# Antibody design against an LprI-like protein

The target is a lysozyme inhibitor LprI-like N-terminal domain-containing protein from Pseudomonadota.

Target sequence: MLLLLSGIAPAASFSCSSASSPDEKAICADRELSEKDVRMATTYDMLRKVVLMGGRGALQDEQTAWLQKRRECGKNTVCLSHLYDDRINTLDSQYQHIVASLNR

Starting antibody Fv, with VH and VL each numbered sequentially: VH: QVQLVQSGAEVKKPGASVKVSCKASGYTFTDSAINWMRQAPGQGLEWMGWIDSEYGVTTYADKFQGRVTFTLDTSISTAYMELSRLRSDDTAVYYCARNDYFSGVSGALDIWGQGTLVTVSS VL: DVVMTQSPLSLPVTLGQPASISCRSSQSVVNIFGLTLLHWYLQKPGQSPQLLIYEVSKRFSGVPDRFSGSGSGTDFTLKISRVEAEDVGVYYCMQEGPIPITFGQGTKLEIK

Predicted starting complex, target first:
């Protein structure tokens, strides 16, 4: 009687039990994509908290547009990986710029 | 109708504190930032800082850091500005103004309160 | 801090004539998203300021088309093609690029 639990809590920022589109299903099935999704979503949420006024709306519009591009990748994991890497780099750069301006 | 309504005029002694309220109506309060400005008699506008109504994150102009506190009561869609250790040169009209993140005006202050005169005299 | 310098500070104008107000920033007012965050307000006598122009040149809802904004880099201009009596007041430019937010000194427009 040996039960090995290999289940890992969902790694994505969205519920994988509710994943319905090809891109979401592909992300949930691929550990590296799920980890990138969590990293991307965490960075976005942190940036939202420090970007006020005109920047808040622009950031939300950028994210909405990016999510549409992600949906257009469908299940293509190469497309998805590239899109996540670009978005993470953009968000990291924007965050560092804000932190630098706050330290003045 | 979108509007910001501020508390009434105040007369204070030097060394006291004043707390000005700014009540919002006609829009989703948590979709905005509330900015505080003041205008001394016959002078221009001076920015004091802002507070994000969603998270309550504050930024104060350096001149007021340590003397001003911004707070919120989101249950009644109200922002507050408290200025402590008042001096005679704090005599001014104090304004609240909003930036609505979704109005498309890119950080501009599209709705202003009517202003609150604070007079500091001995 | 970004210094916003307006000129002239006093602007007497004959009714129906054009008016022009300059605003110069000591540094760029472009934010990290590429928006040029330069705005214009009018404070009529005894009133709170009201938004006229946002993002350099965009007219706020309800603002007459005789008001126009322009500029690039650090030099910005508000123009009124034909001044009317209701245009009397103090005009302010404001920047929201770098923190802190700063205003110009104001330009008082009067009918002469």

All structures and binding effects described here are computed, and none has been measured.

## CDR-H3 and the neighboring loops

Round 1. VH G107 grazes target M53 and G54. Does VH G107S compromise recognition of the target?

Result: Yes, predicted recognition suffers, and the start remains the running best. The variant has no reliable pose, but this spot may lack room for a side chain or need glycine's flexibility.

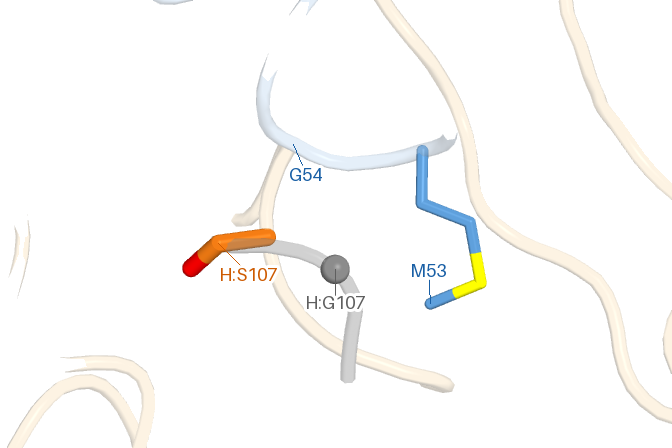
VH G107S near target M53 and G54, with the old residue in gray, the new one in orange and the target in blue. In every panel, a dashed line is a polar contact in that particular model; only those that persist from model to model count as bonds in the text.

Round 2. VH Y55 hydrogen-bonds to target R48 and lies against K49 and R56, while VH G56 makes no lasting contact. VH F102 touches target Q60, and VL I32 meets target Q94, H97 and I98. Plainly, does VH Y55N+G56D+F102P with VL I32P help or harm binding?

Result: It is predicted to harm binding and is dropped. The new contacts are uncertain. Losing the tyrosine ring or straining loops with proline could be responsible.

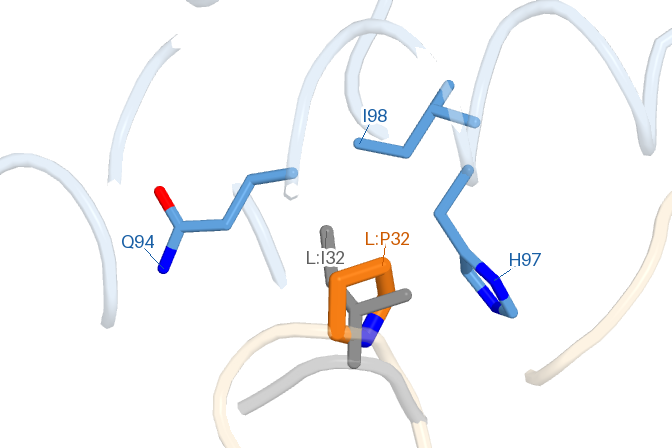
VL I32P beside target Q94, H97 and I98.

Round 3. VH Y55 lines target R48, K49 and R56, VH Y101 rests on target M53 and R56, and VH L109 brushes M53. VL F33 covers target V51, G55, A58, L59, E62 and Q94. What effect does VH Y55N+Y101R+L109F with VL F33L have on affinity?

Result: Predicted affinity decreases sharply, and no dependable pose emerges. Removing aromatic rings from both chains probably costs too much packing.

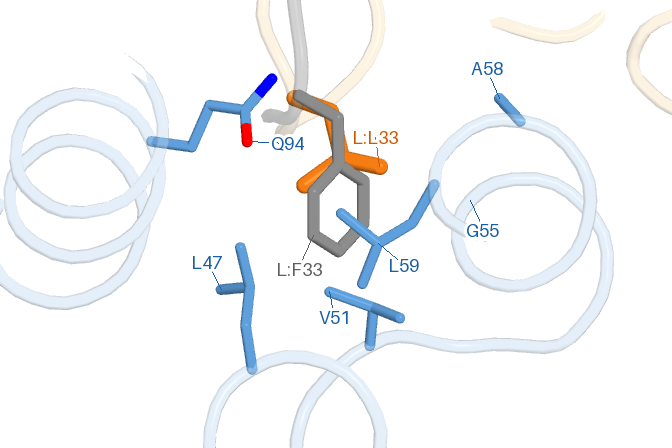
VL F33L near target V51, G55, A58, L59 and Q94, with the old binder laid onto the new pose.

Round 4. VH D52 touches target L52 and forms a salt bridge with R56. VH F102 meets target Q60, and VL F33 covers the patch around target A58. How does VH D52R+F102M with VL F33Y change affinity?

Result: It is expected to lower affinity greatly. The pose is unresolved, but a likely cause is that arginine turns attraction to target R56 into repulsion.

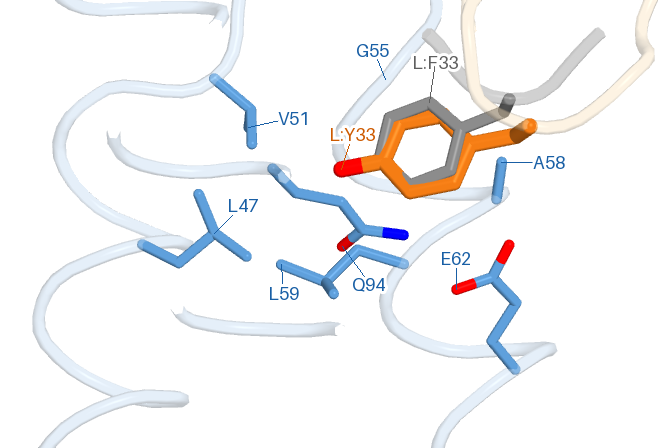
VL F33Y among target V51, G55, A58, L59, E62 and Q94.

Round 5. VH Y101 contacts target M53 and R56, VH F102 contacts Q60, and VH S106 skims G54. VL I32 leans on the target's Q94 helix. Does VH Y101R+F102N+S106N with VL I32S compromise recognition?

Result: Yes, severely in the model, which cannot place the antibody reliably. Polar replacements probably sacrifice packing, and the arginine may repel target R56.

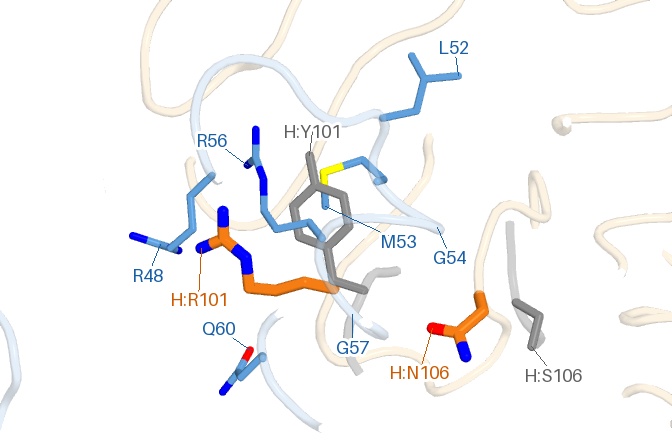
VH Y101R+S106N near target M53, G54, R56 and Q60.

## The target's basic patch and M53

Round 6. VH Y55 engages the basic patch of target R48, K49 and R56. VH S106 and L109 lightly touch target G54 and M53, respectively. Does VH Y55E+S106T+L109F help or harm binding?

Result: It harms predicted binding. With no trustworthy pose, a tentative inference is that complementary charge cannot replace tyrosine's broad contact with these long side chains.

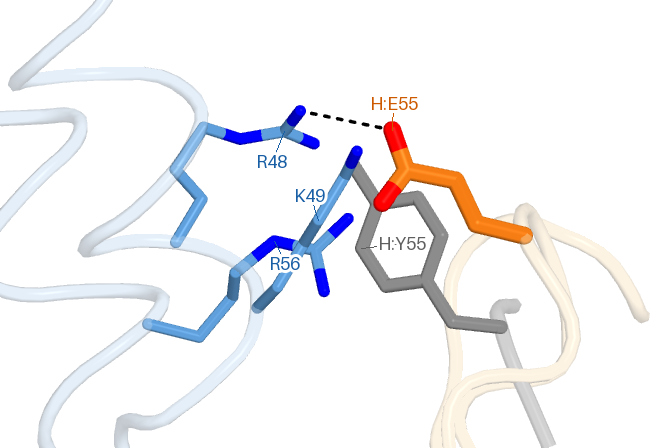
VH Y55E beside target R48, K49 and R56.

Round 7. VH N35 and N99 both sit against target M53, and VH Y55 against the basic patch. What is the effect of VH N35Q+Y55N+N99P on affinity?

Result: Computed affinity falls steeply, so the start is still the running best. The new contacts cannot be established, but a longer amide and a proline may distort the space around target M53, compounding the loss of tyrosine.

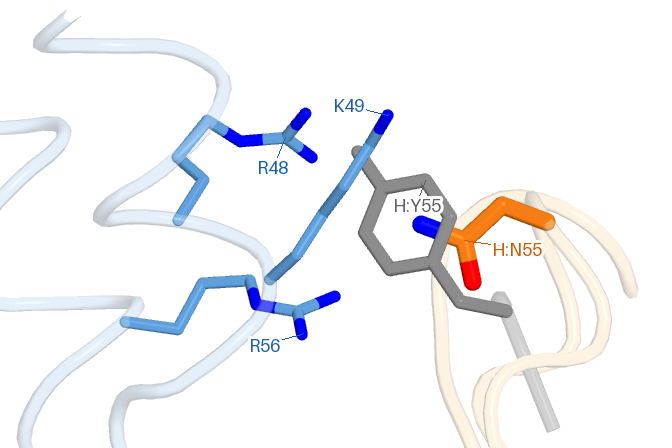
VH Y55N beside target R48, K49 and R56.

Round 8. VH F102 rests on target Q60, and VH L109 just reaches M53. VL G97 and P98 have no consistent target partners. How does VH F102K+L109F with VL G97V+P98L change affinity?

Result: It raises predicted affinity, and this design becomes the running best. VH F109 presses against target M53, while VH K102 keeps no steady contact. VL V97 and L98 brush target L52, and the latter also grazes S101. VL L37 gains packing on target G54, and VL E96 loses its packing on M53.

An aromatic ring suits methionine's polarizable sulfur, which may explain the gain. However, VH L109F also appears in the losing combinations of rounds 3 and 6, and its own contribution is not isolated.

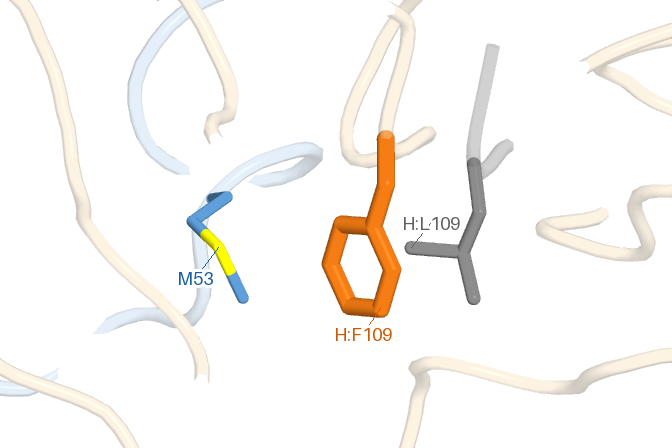
VH L109F beside target M53.

Round 9. In the new running best, VH D52 pairs with target R56, which VH Y101 both hydrogen-bonds to and lies against. VL L98 grazes target L52 and S101, and VL I99 rests on L52. Does VH D52F+Y101H with VL L98Y+I99L compromise recognition?

Result: Yes, modelled recognition weakens, and the set is discarded. VH F52 and H101 both meet target M53, and the histidine also touches R56 and hydrogen-bonds to Q60. The VL replacements keep the same partners. The salt bridge from VH position 52 disappears, as does the VH Y55 hydrogen bond to target R48, and these losses probably outweigh the additions.

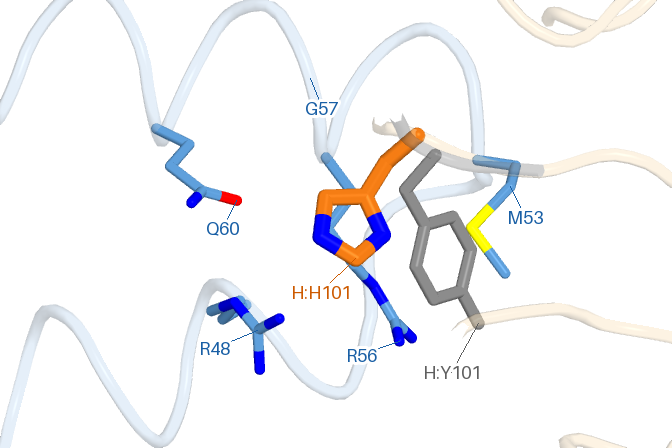
VH Y101H near target R48, M53, R56 and Q60.

Round 10. VH V57 has no steady contact with the target. Does VH V57I help or harm binding?

Result: It helps predicted binding and joins the running best. VH I57 now lies against target K49. Its extra carbon probably lets it reach the nonpolar stem of the lysine.

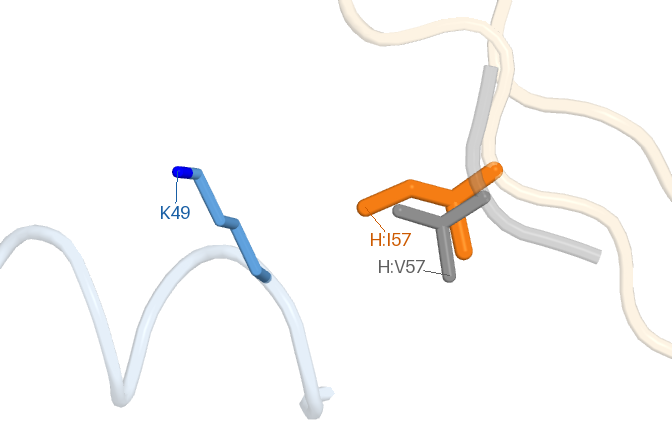
VH V57I beside target K49.

## The VL loops and their VH partners

Round 11. VH E54 forms salt bridges with target R48 and R56. VL F33 covers the target's A58 patch, and VL I101 grazes target M53. What effect does VH E54D with VL F33W+I101W have on affinity?

Result: Predicted affinity decreases greatly, leaving no credible pose. Aspartate may be too short to hold the salt bridges, and the tryptophans may be too bulky.

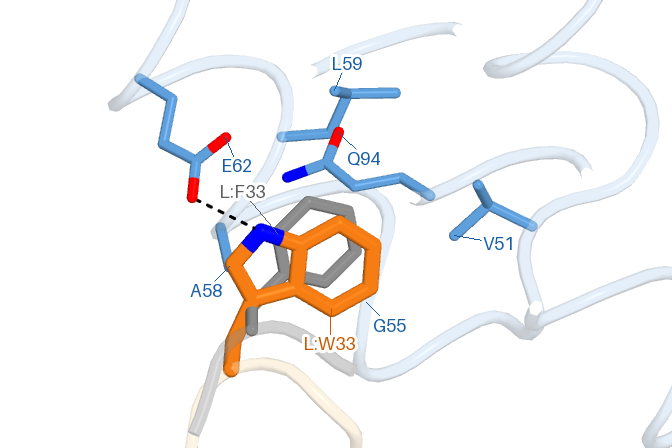
VL F33W among target V51, G55, A58, L59, E62 and Q94.

Round 12. VH N35 touches target M53, VL E96 hydrogen-bonds to the target G54 backbone, and VL I99 meets target L52. How does VH N35D with VL E96Q+I99L change affinity?

Result: It is expected to lower affinity sharply. VL L99 keeps target L52, but VL Q96 merely brushes that residue and loses the backbone bond. VH D35 and F109 no longer pack against target M53, and VH K102 approaches the like-charged target R48. The lost bond and a new charge in the methionine pocket are both plausible causes.

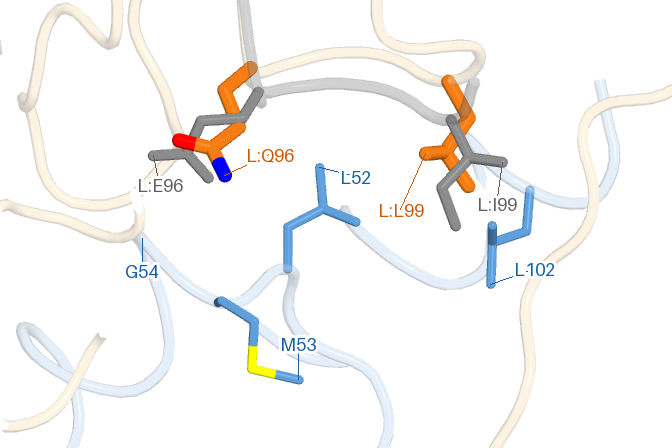
VL E96Q+I99L near target L52, M53 and G54.

Round 13. VH A33 contacts target M53, VL F33 spans the target's A58 patch, and VL V97 skims target L52. Does VH A33G with VL F33L+V97G compromise recognition?

Result: Yes, predicted recognition is far poorer, so the round 10 design stays. Neither glycine holds a contact, and VH N35 loses target M53. VL L33 retains target G55, A58, L59 and Q94 but misses V51 and E62. Although VL L35 picks up target A58, the smaller side chains probably leave gaps.

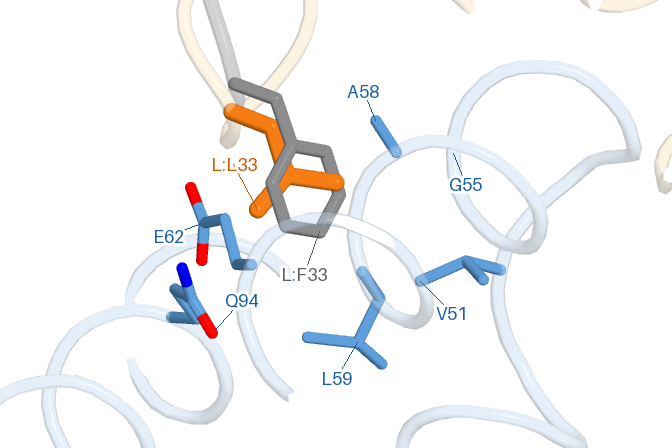
VL F33L among target V51, G55, A58, L59, E62 and Q94.

Round 14. VH A33 sits against target M53 and VL L37 against target G54, while VL L98 grazes target L52. Does VH A33F with VL L37Q+L98I help or harm binding?

Result: It is predicted to help, and all three substitutions enter the running best. VH F33 reaches both target M53 and R56, while VL Q37 and I98 only brush target G54 and L52, respectively. VL E96 gains packing on target L52 and M53. Target R56 loses its packing with VH D52 and its hydrogen bond to VH Y101. The new ring may more than repay those losses, though the VL substitutions could also contribute.

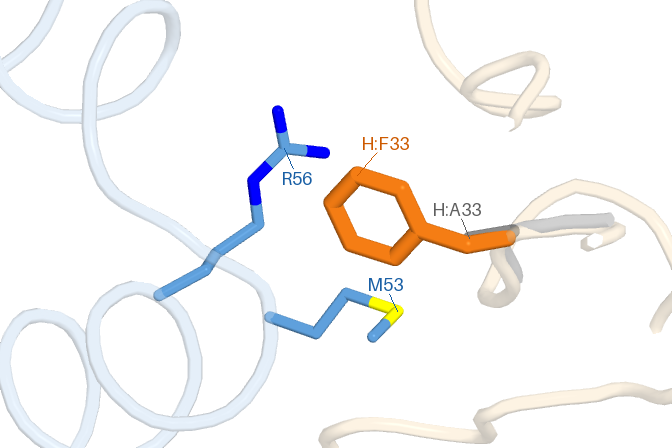
VH A33F beside target M53 and R56.

Round 15. VL E96 lies against target L52 and M53 and hydrogen-bonds to the backbone of M53 and G54. What is the effect of VL E96F on affinity?

Result: Computed affinity drops steeply, and the substitution is rejected. VL F96 retains the packing but cannot make those hydrogen bonds. VH N35, VH I57 and VL I99 also lose packing contacts. A new bond from VL N31 to the target G54 backbone apparently cannot replace the glutamate as an anchor.

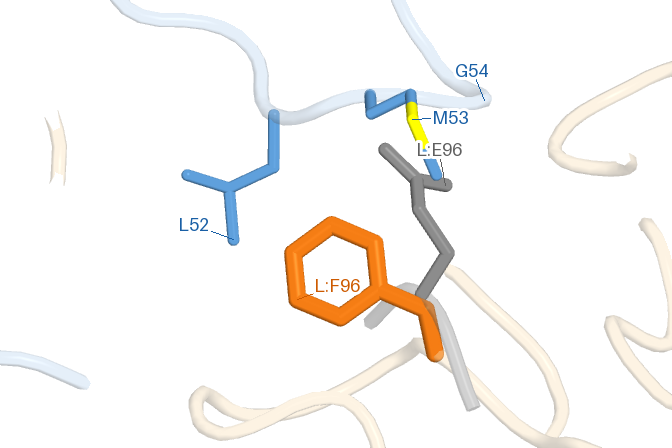
VL E96F beside target L52, M53 and G54.

## The whole interface

The overall best design comes from round 14 and is predicted to bind far better than the start. It carries VH A33F+V57I+F102K+L109F and VL L37Q+G97V+P98I.

Final sequence: VH: QVQLVQSGAEVKKPGASVKVSCKASGYTFTDSFINWMRQAPGQGLEWMGWIDSEYGITTYADKFQGRVTFTLDTSISTAYMELSRLRSDDTAVYYCARNDYKSGVSGAFDIWGQGTLVTVSS VL: DVVMTQSPLSLPVTLGQPASISCRSSQSVVNIFGLTQLHWYLQKPGQSPQLLIYEVSKRFSGVPDRFSGSGSGTDFTLKISRVEAEDVGVYYCMQEVIIPITFGQGTKLEIK

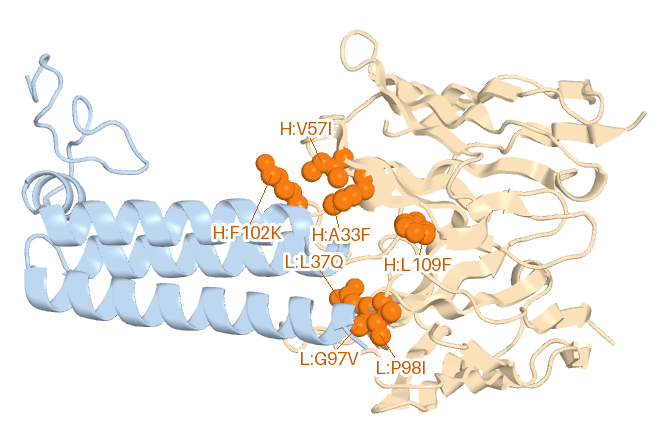
The final complex, with the target in pale blue, the binder in pale orange and the side chains that differ from the start as orange spheres.

The predictions favor enclosing target M53 with the aromatic VH F33, W50 and F109 and the neutral VH N35 and N99, while VH W50 and VL I99 cover target L52. At VL position 96 they favor glutamate, whose carboxylate accepts hydrogen bonds from the target backbone.

At target R48, K49 and R56, they favor charge and packing together: acids at VH D52 and E54, tyrosines at VH Y55 and Y101, and hydrophobic reach at VH I57. On the target helices around A58 and Q94, they favor the nonpolar VL I32 and F33.

They disfavor removing those acids or tyrosines, resizing VL F33, altering VH N35 and putting serine at VH G107. Only VH G107S, VH V57I and VL E96F are tested alone, so the other preferences are inferred from combined substitutions and modelled contacts.